# Nanobody design against an HPt domain-containing protein

The target is an HPt domain-containing protein from Campylobacterales.

Target sequence: MITTEAKIQTFEEVFTKLKGMLHLSDEVMIRLNNKFFESVSLTLTQLNEAVATTDYETIEMLAHSIKGSAGSLCYAEISDITETLEKHAHAKEDYAYQERYDELLEEFKRVQECYSLWKEKKGF

Starting nanobody, numbered sequentially along the chain: EVQLVESGGGLVQAGGSLRLSCAASGFGDGPDDAYWYRQAPGKEREWVAAIDLDDDTEYADSVKGRFTISRDNSKNTVYLQMNSLKPEDTAVYYCNVVNWDEHQPLHVYWGQGTQVTVSS

The predicted pose of the binder on its target:
């Protein structure tokens, strides 16, 4: 069982490391994360439909987009899952797209929850 | 090679106005996200304003309503219009650009700064 404090700590480690590497303020880092979560939430809705219809080209395109923004913010698990989706869709392979999408959605929700709890703790 | 060059700083009386410019070069399609920061003597550098590719803006509370960030993509230039200046706005102002890359942490660029001095 992951405690509220452990969720906040997990997020803070990634956030702080990246902020330090880039020499950005908390406010700018928060703006970038807000843009990420808003954009990926919308993209996940579209990706769900593409997965349900096995639209390879759309799966590839949307997974590529999420992979790029997640990689830029060092959300490695999200980036890894989307890379797998992109690769199999590019090759038009028979693959468990729905299962991987479900994993992606759960990881996204986990990271989003950690971010929200961290923001609340910091008074953002 | 990416370069950011700020200009437009100077000495101004309280209540006056200045317009800062940040000329960006080397970005191909131009900067994605642009920011102004400032650093007053003896203080930490602080964020002031933000603008993205869609011209969505955000401001620190201390400057909201007085400062306006904008961009001109034809000139690859970001502006900070500063009105109703106060002595508390005295600082070195820095332009900052953040561009996205799918395989690496964000690409972040800083200018050298331009001095703004507001006298009472």
């Amino acid at each position: 069982m992951i405690t509220t404090e452990a969720k906040i700590q997990t997020f803070e480690e990634v956030f702080t490391k990246l902020k330090g590497m880039l020499h950005l303020s908390d406010e700018v880092m928060i703006r970038l994360n807000n843009k990420f979560f808003e954009s990926v939430s919308l993209t996940l809705t579209q990706l769900n439909e593409a997965v349900a219809t096995t639209d390879y080209e759309t799966i590839e395109m949307l997974a590529h987009s999420i992979k790029g923004s997640a990689g830029s913010l060092c959300y490695a698990e999200i980036s890894d899952i989307t890379e797998t989706l992109e690769k199999h869709a590019h090759a038009k392979e028979d693959y468990a797209y729905q299962e991987r999408y479900d994993e992606l959605l759960e990881e996204f929700k986990r990271v989003q929850e950690c971010y929200s709890l961290w923001k609340e703790k910091k008074g953002f | 090679e990416v370069q950011l060059v700020e200009s437009g700083g100077g000495l101004v009386q309280a209540g006056g106005s200045l317009r800062l410019s940040c000329a960006a070069s080397g970005f191909g399609d131009g900067p994605d996200d642009a920011y102004w920061y400032r650093q007053a003597p003896g203080k930490e550098r602080e964020w002031v304003a933000a603008i993205d590719l869609d011209d969505d803006t955000e401001y620190a509370d201390s400057v909201k309503g007085r400062f306006t960030i904008s961009r001109d993509n034809s000139k690859n230039t970001v502006y900070l219009q500063m009105n109703s200046l106060k002595p508390e706005d005295t600082a070195v102002y820095y332009c900052n650009v953040v561009n996205w890359d799918e395989h690496q942490p964000l690409h972040v660029y800083w200018g050298q700064g331009t001095q703004v001095t507001v006298s009472s």

All structures, and every gain, loss or neutral effect described here, are computational estimates rather than measurements.

1. Relative to the starting design, H103D/P105A is predicted to favor complex formation. In CDR3, H103 has no stable contact, whereas D103 lies against target H64 and hydrogen-bonds to it. Position 105 only grazes target S72 before and after. Binder Q104 gains contact with target S65, G68 and S69, while binder W100 and L106 lose their packing against target L32 and S72, respectively. The new hydrogen bond may help, as may freeing the loop from proline, but the effects cannot be separated. This design becomes the baseline.

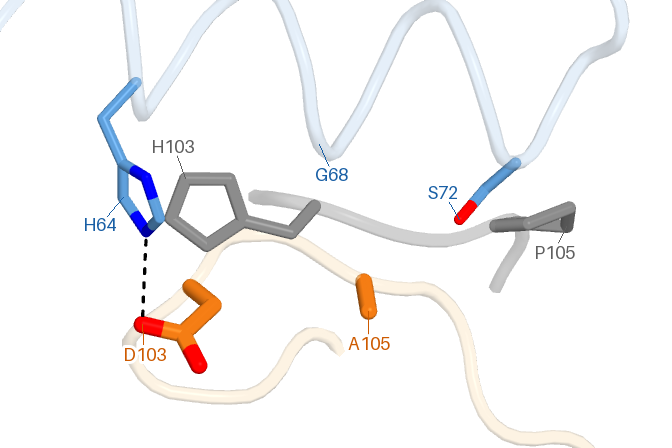
H103D/P105A near target H64, G68 and S72, with the old binder laid onto the new pose, old side chains gray, new ones orange and target residues blue. These views use one predicted model apiece and draw its polar contacts as dashes; the discussion ignores those that don't recur across predictions.

2. For D55G/D56S/W100Y, the predicted outcome is a gain of affinity. The CDR2 mutations remove negative charge at the margin: position 55 has no steady partner, and 56 only brushes target R31. In CDR3, W100 rests against target S69, S72 and L73, while Y100 just reaches target L32 and K35. Binder L106 now settles against target S72 and L73, although binder Q104 loses its packing with target S69. The smaller ring may make room for L106, but no mutation is tested alone. All three enter the baseline.

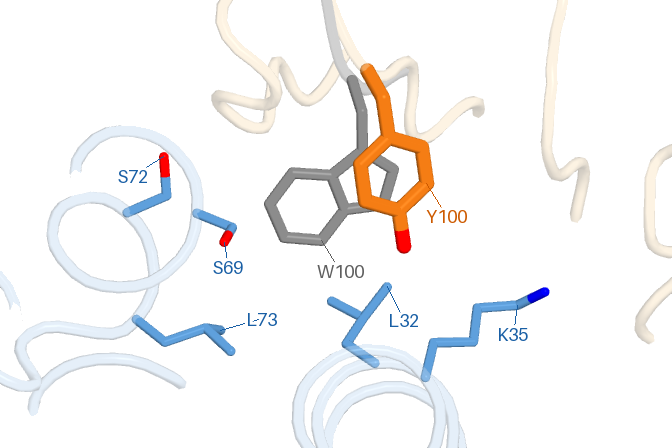
W100Y with target L32, K35, S69, S72 and L73.

3. Y35N/N96L/A105G in the binder greatly weakens predicted binding. In CDR1, N35 still meets target V28. In CDR3, L96 makes fuller contact with target L24, and G105 keeps only a glancing contact with target G68. Binder D52 loses its salt bridges to target R31 and K35, binder D33 gains one to R31, and binder D103 loses packing against target H64. Removing the tyrosine ring may unsettle the charged contacts, and glycine may loosen CDR3. The baseline stays.

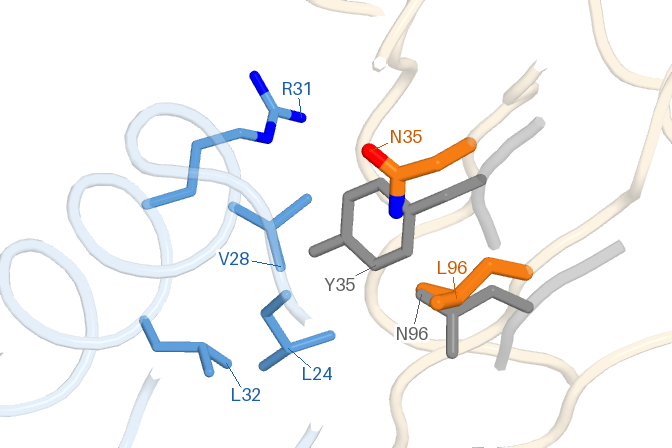
Y35N/N96L with target L24, V28, R31 and L32.

4. The D103A/L106D variant is predicted to be a far worse binder than the baseline. It cannot be placed reliably on the target, so its contacts are unknown. Alanine removes the group that hydrogen-bonds to target H64, and aspartate puts a charge where leucine lies against target S72 and L73. Either CDR3 change could be costly, and neither is kept.

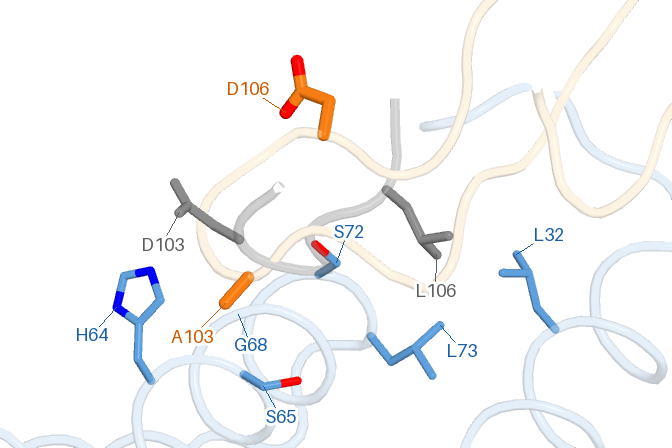
D103A/L106D with target L32, H64, S65, G68, S72 and L73.

5. L106F strengthens predicted binding. This CDR3 residue keeps its backbone hydrogen bond to target S72 and its packing against S72 and L73, and now also reaches target L22 and L32. Binder A105 gains closer contact with target G68. The larger aromatic side chain probably fills this leucine-rich patch more completely, burying more nonpolar surface. F106 joins the baseline.

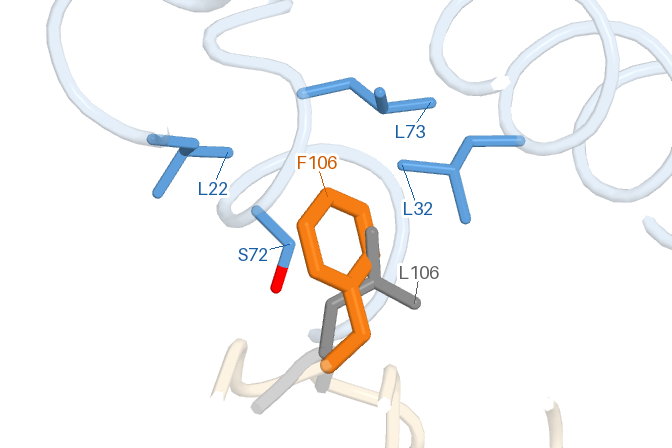
L106F with target L22, L32, S72 and L73.

6. Relative to the baseline, D33Q/S56K/E58Q is predicted to disfavor complex formation. In CDR1, Q33 gives up the salt bridge to target K35. In CDR2, Q58 trades a salt bridge with target R31 for a hydrogen bond, and K56 finds no stable partner. Binder D52 also loses its bridge to R31, while binder Y100 gains packing against K35. Removing acids and adding a lysine probably suits this positively charged surface poorly. The mutations are dropped.

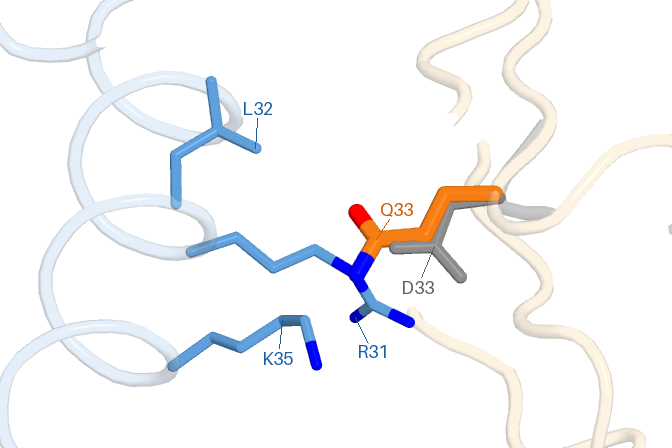
D33Q with target R31, L32 and K35.

7. For D33N/F106L/V108R, the predicted outcome is a large loss of affinity. No reliable bound structure emerges, so only the old contacts offer clues. N33 lacks the charge that pairs with target K35, L106 reverses trial 5, and R108 brings a long, charged side chain to a CDR3 position facing target L22 and L24. Each could contribute, and the baseline stands.

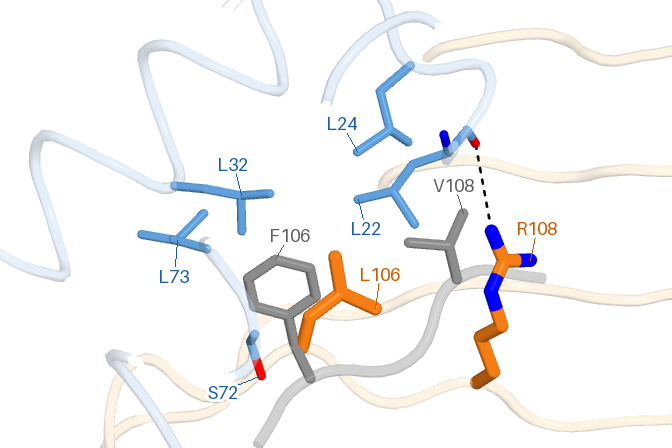
F106L/V108R with target L22, L24, L32, S72 and L73.

8. D52R/E58D/N96H in the binder sharply weakens modelled binding. Both original CDR2 acids form salt bridges with target R31. R52 instead sets a positive charge beside it, and the shorter D58 has no lasting contact. Binder D33 switches its bridge from target K35 to R31, and binder W47 and A50 lose packing against target V28 and R31, respectively. Repulsion and lost charge pairing probably outweigh new contacts such as that of binder H96 with target L24. Nothing is carried forward.

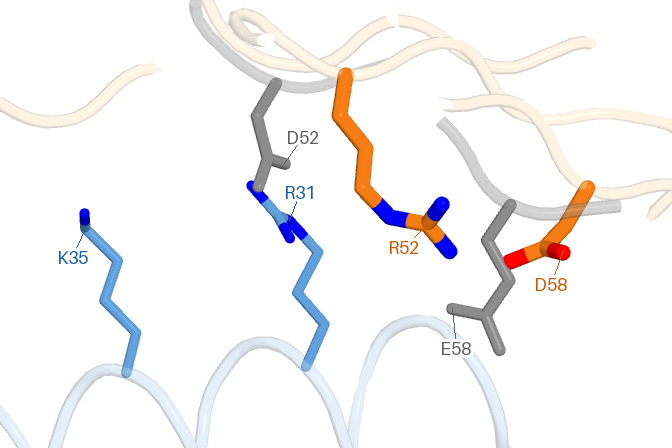
D52R/E58D with target R31 and K35.

9. The D103N/Q104L variant is predicted to bind worse than the baseline. In CDR3, N103 preserves both the packing and the hydrogen bond with target H64. Q104 lies against target S65 and shares a backbone-to-backbone hydrogen bond with target S69, whereas L104 only skims them. Leucine may fit this polar surface badly, although losing the charge at 103 could also matter. Both mutations are discarded.

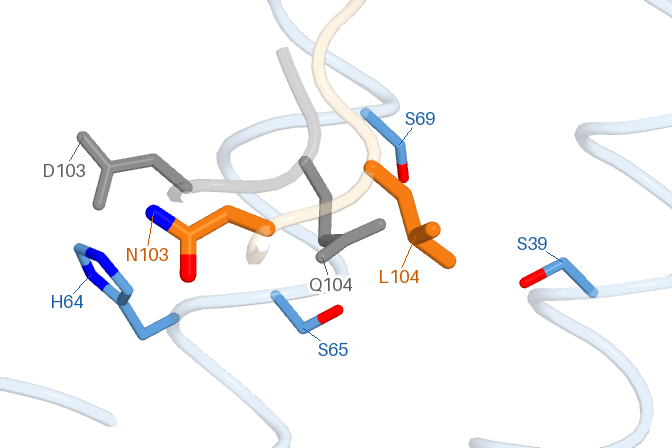
D103N/Q104L with target S39, H64, S65 and S69.

10. Y35L weakens predicted binding. Leucine keeps this CDR1 position in contact with target V28, but binder A50 and D52 lose their packing and salt bridge with target R31, and binder V98 loses packing against target L32. Binder D33 gains a bridge to R31. The similar shift in trial 3 suggests that tyrosine helps organize the surrounding interface in a way smaller residues do not. Y35 stays.

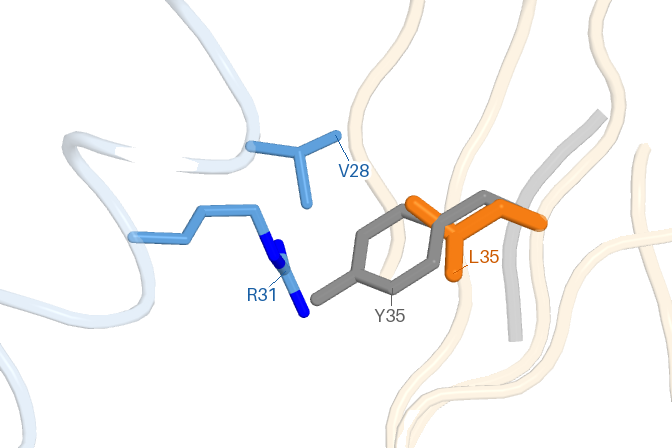
Y35L with target V28 and R31.

11. Relative to the baseline, A50T/E58N/F106L is expected to strongly disfavor complex formation. In CDR2, T50 stays against target R31 and adds a hydrogen bond to target E27, but N58 loses the salt bridge to R31, which gains binder D33 as a partner. L106 gives up packing against target L22, S72 and L73. Weakening the charged and nonpolar patches together probably explains the size of the loss. The baseline is unchanged.

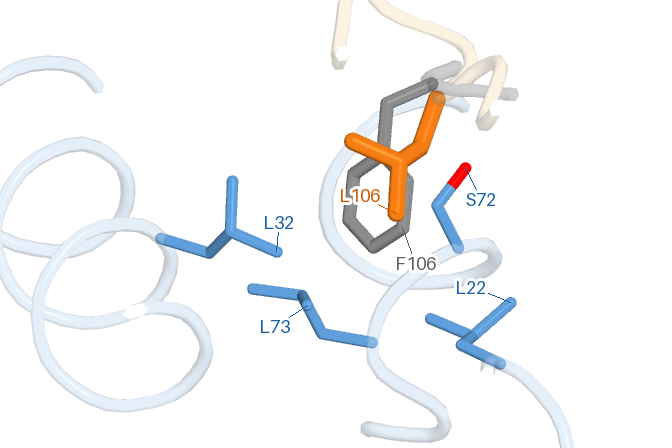
F106L with target L22, L32, S72 and L73.

12. For D52Y/F106L, the predicted outcome is a large drop in affinity. Y52 rests against target R31 but cannot pair with its charge. Binder E58 and A50 also lose their salt bridge and packing there, while binder D33 gains a bridge. L106 no longer reaches target L22 or L73. Trial 5 points to a cost from leucine alone, and the disruption in CDR2 likely adds to it. Neither mutation is kept.

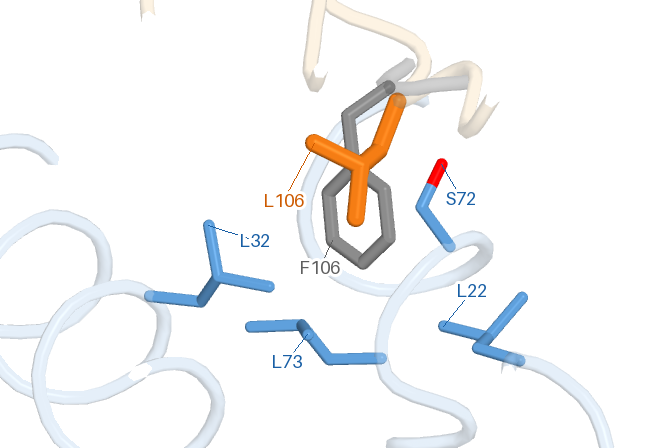
F106L beside target L22, L32, S72 and L73.

13. A50T in the binder leaves predicted binding about as it is. Threonine sits against target R31 as alanine does, without the hydrogen bond seen in trial 11. Binder E58 loses its salt bridge to R31, and the contacts do not explain why this has no evident cost. The baseline retains A50.

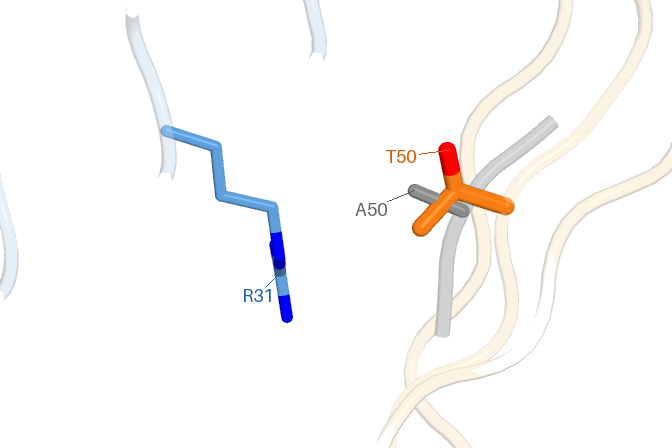
A50T with target R31.

14. The V108I variant is modelled as a worse binder than the baseline. Both side chains contact target L22 and L24, but binder framework residue W110 loses its hydrogen bond to the L22 backbone, and binder A105 loses packing against target G68. The extra bulk may nudge CDR3 out of a close fit. V108 stays.

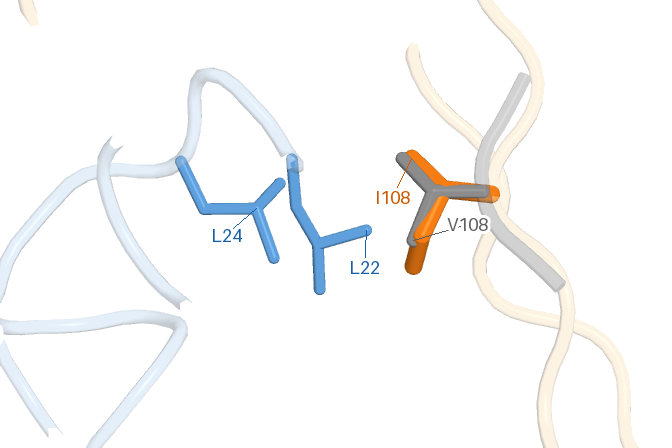
V108I with target L22 and L24.

15. Y35W/F106Y greatly weakens predicted binding. The variant's placement is too uncertain to assign contacts. Tryptophan may crowd the site beside target V28, and the hydroxyl added at 106 may be poorly accommodated among target L22, L32 and L73. Both explanations are tentative, and the baseline holds.

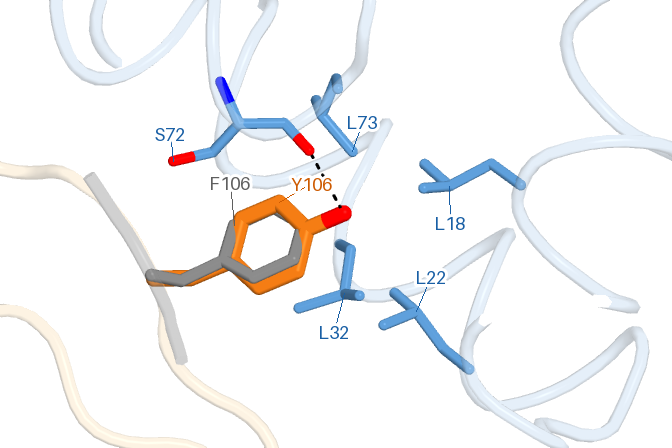
F106Y with target L18, L22, L32, S72 and L73.

16. Relative to the baseline, D52S/F106Y is predicted to strongly disfavor complex formation. S52 replaces the salt bridge to target R31 with a hydrogen bond. Y106 keeps the packing partners of phenylalanine, but hydrogen-bonds to the backbone of target S72, whereas F106 bonds to that residue through its own backbone. The lost charge, the cost of burying a hydroxyl, or both may be responsible. Neither mutation is adopted.

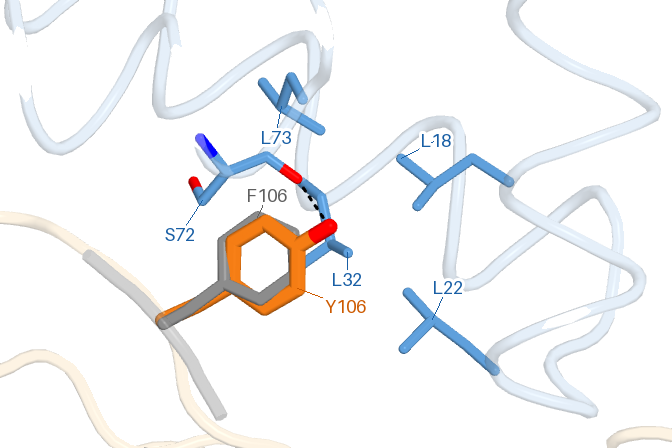
F106Y beside target L18, L22, L32, S72 and L73.

The best design overall comes from trial 5. It carries D55G/D56S/W100Y/H103D/P105A/L106F, has a confidently modelled interface and is predicted to bind far better than the starting nanobody.

Final sequence: EVQLVESGGGLVQAGGSLRLSCAASGFGDGPDDAYWYRQAPGKEREWVAAIDLDGSTEYADSVKGRFTISRDNSKNTVYLQMNSLKPEDTAVYYCNVVNYDEDQAFHVYWGQGTQVTVSS

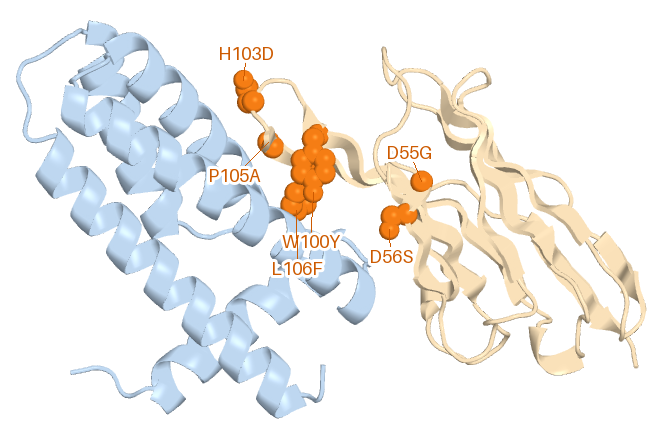
The whole final complex, with the target pale blue, the binder pale orange and side chains that differ from the start as orange spheres.

Against this target, the predictions favor closely fitted nonpolar side chains in CDR3. Phenylalanine at binder position 106, spanning target L22, L32, S72 and L73, is the only gain traced to a single mutation. Leucine does less well, and variants with aspartate or tyrosine fare badly, though always alongside other mutations. At 108, facing target L22 and L24, valine is preferred even to isoleucine.

They also favor acids opposite the target's basic residues: binder D33 for target K35, and binder D52 and E58 for target R31. Every variant replacing one of these loses predicted affinity, although none isolates the replacement, and trial 13 suggests that the E58 bridge can be spared. Near target H64, S65, G68 and S69, the favored binder combination is polar D103 and Q104 followed by a small A105.

Around target V28, the predictions favor keeping binder Y35, with the untested framework aromatics Y37 and W47 completing that surface. Binder position 50 tolerates alanine or threonine. The changes to avoid, on these estimates, are positive charge near target R31, charged side chains facing the target's leucines, a smaller residue at binder position 35 and extra bulk at 108.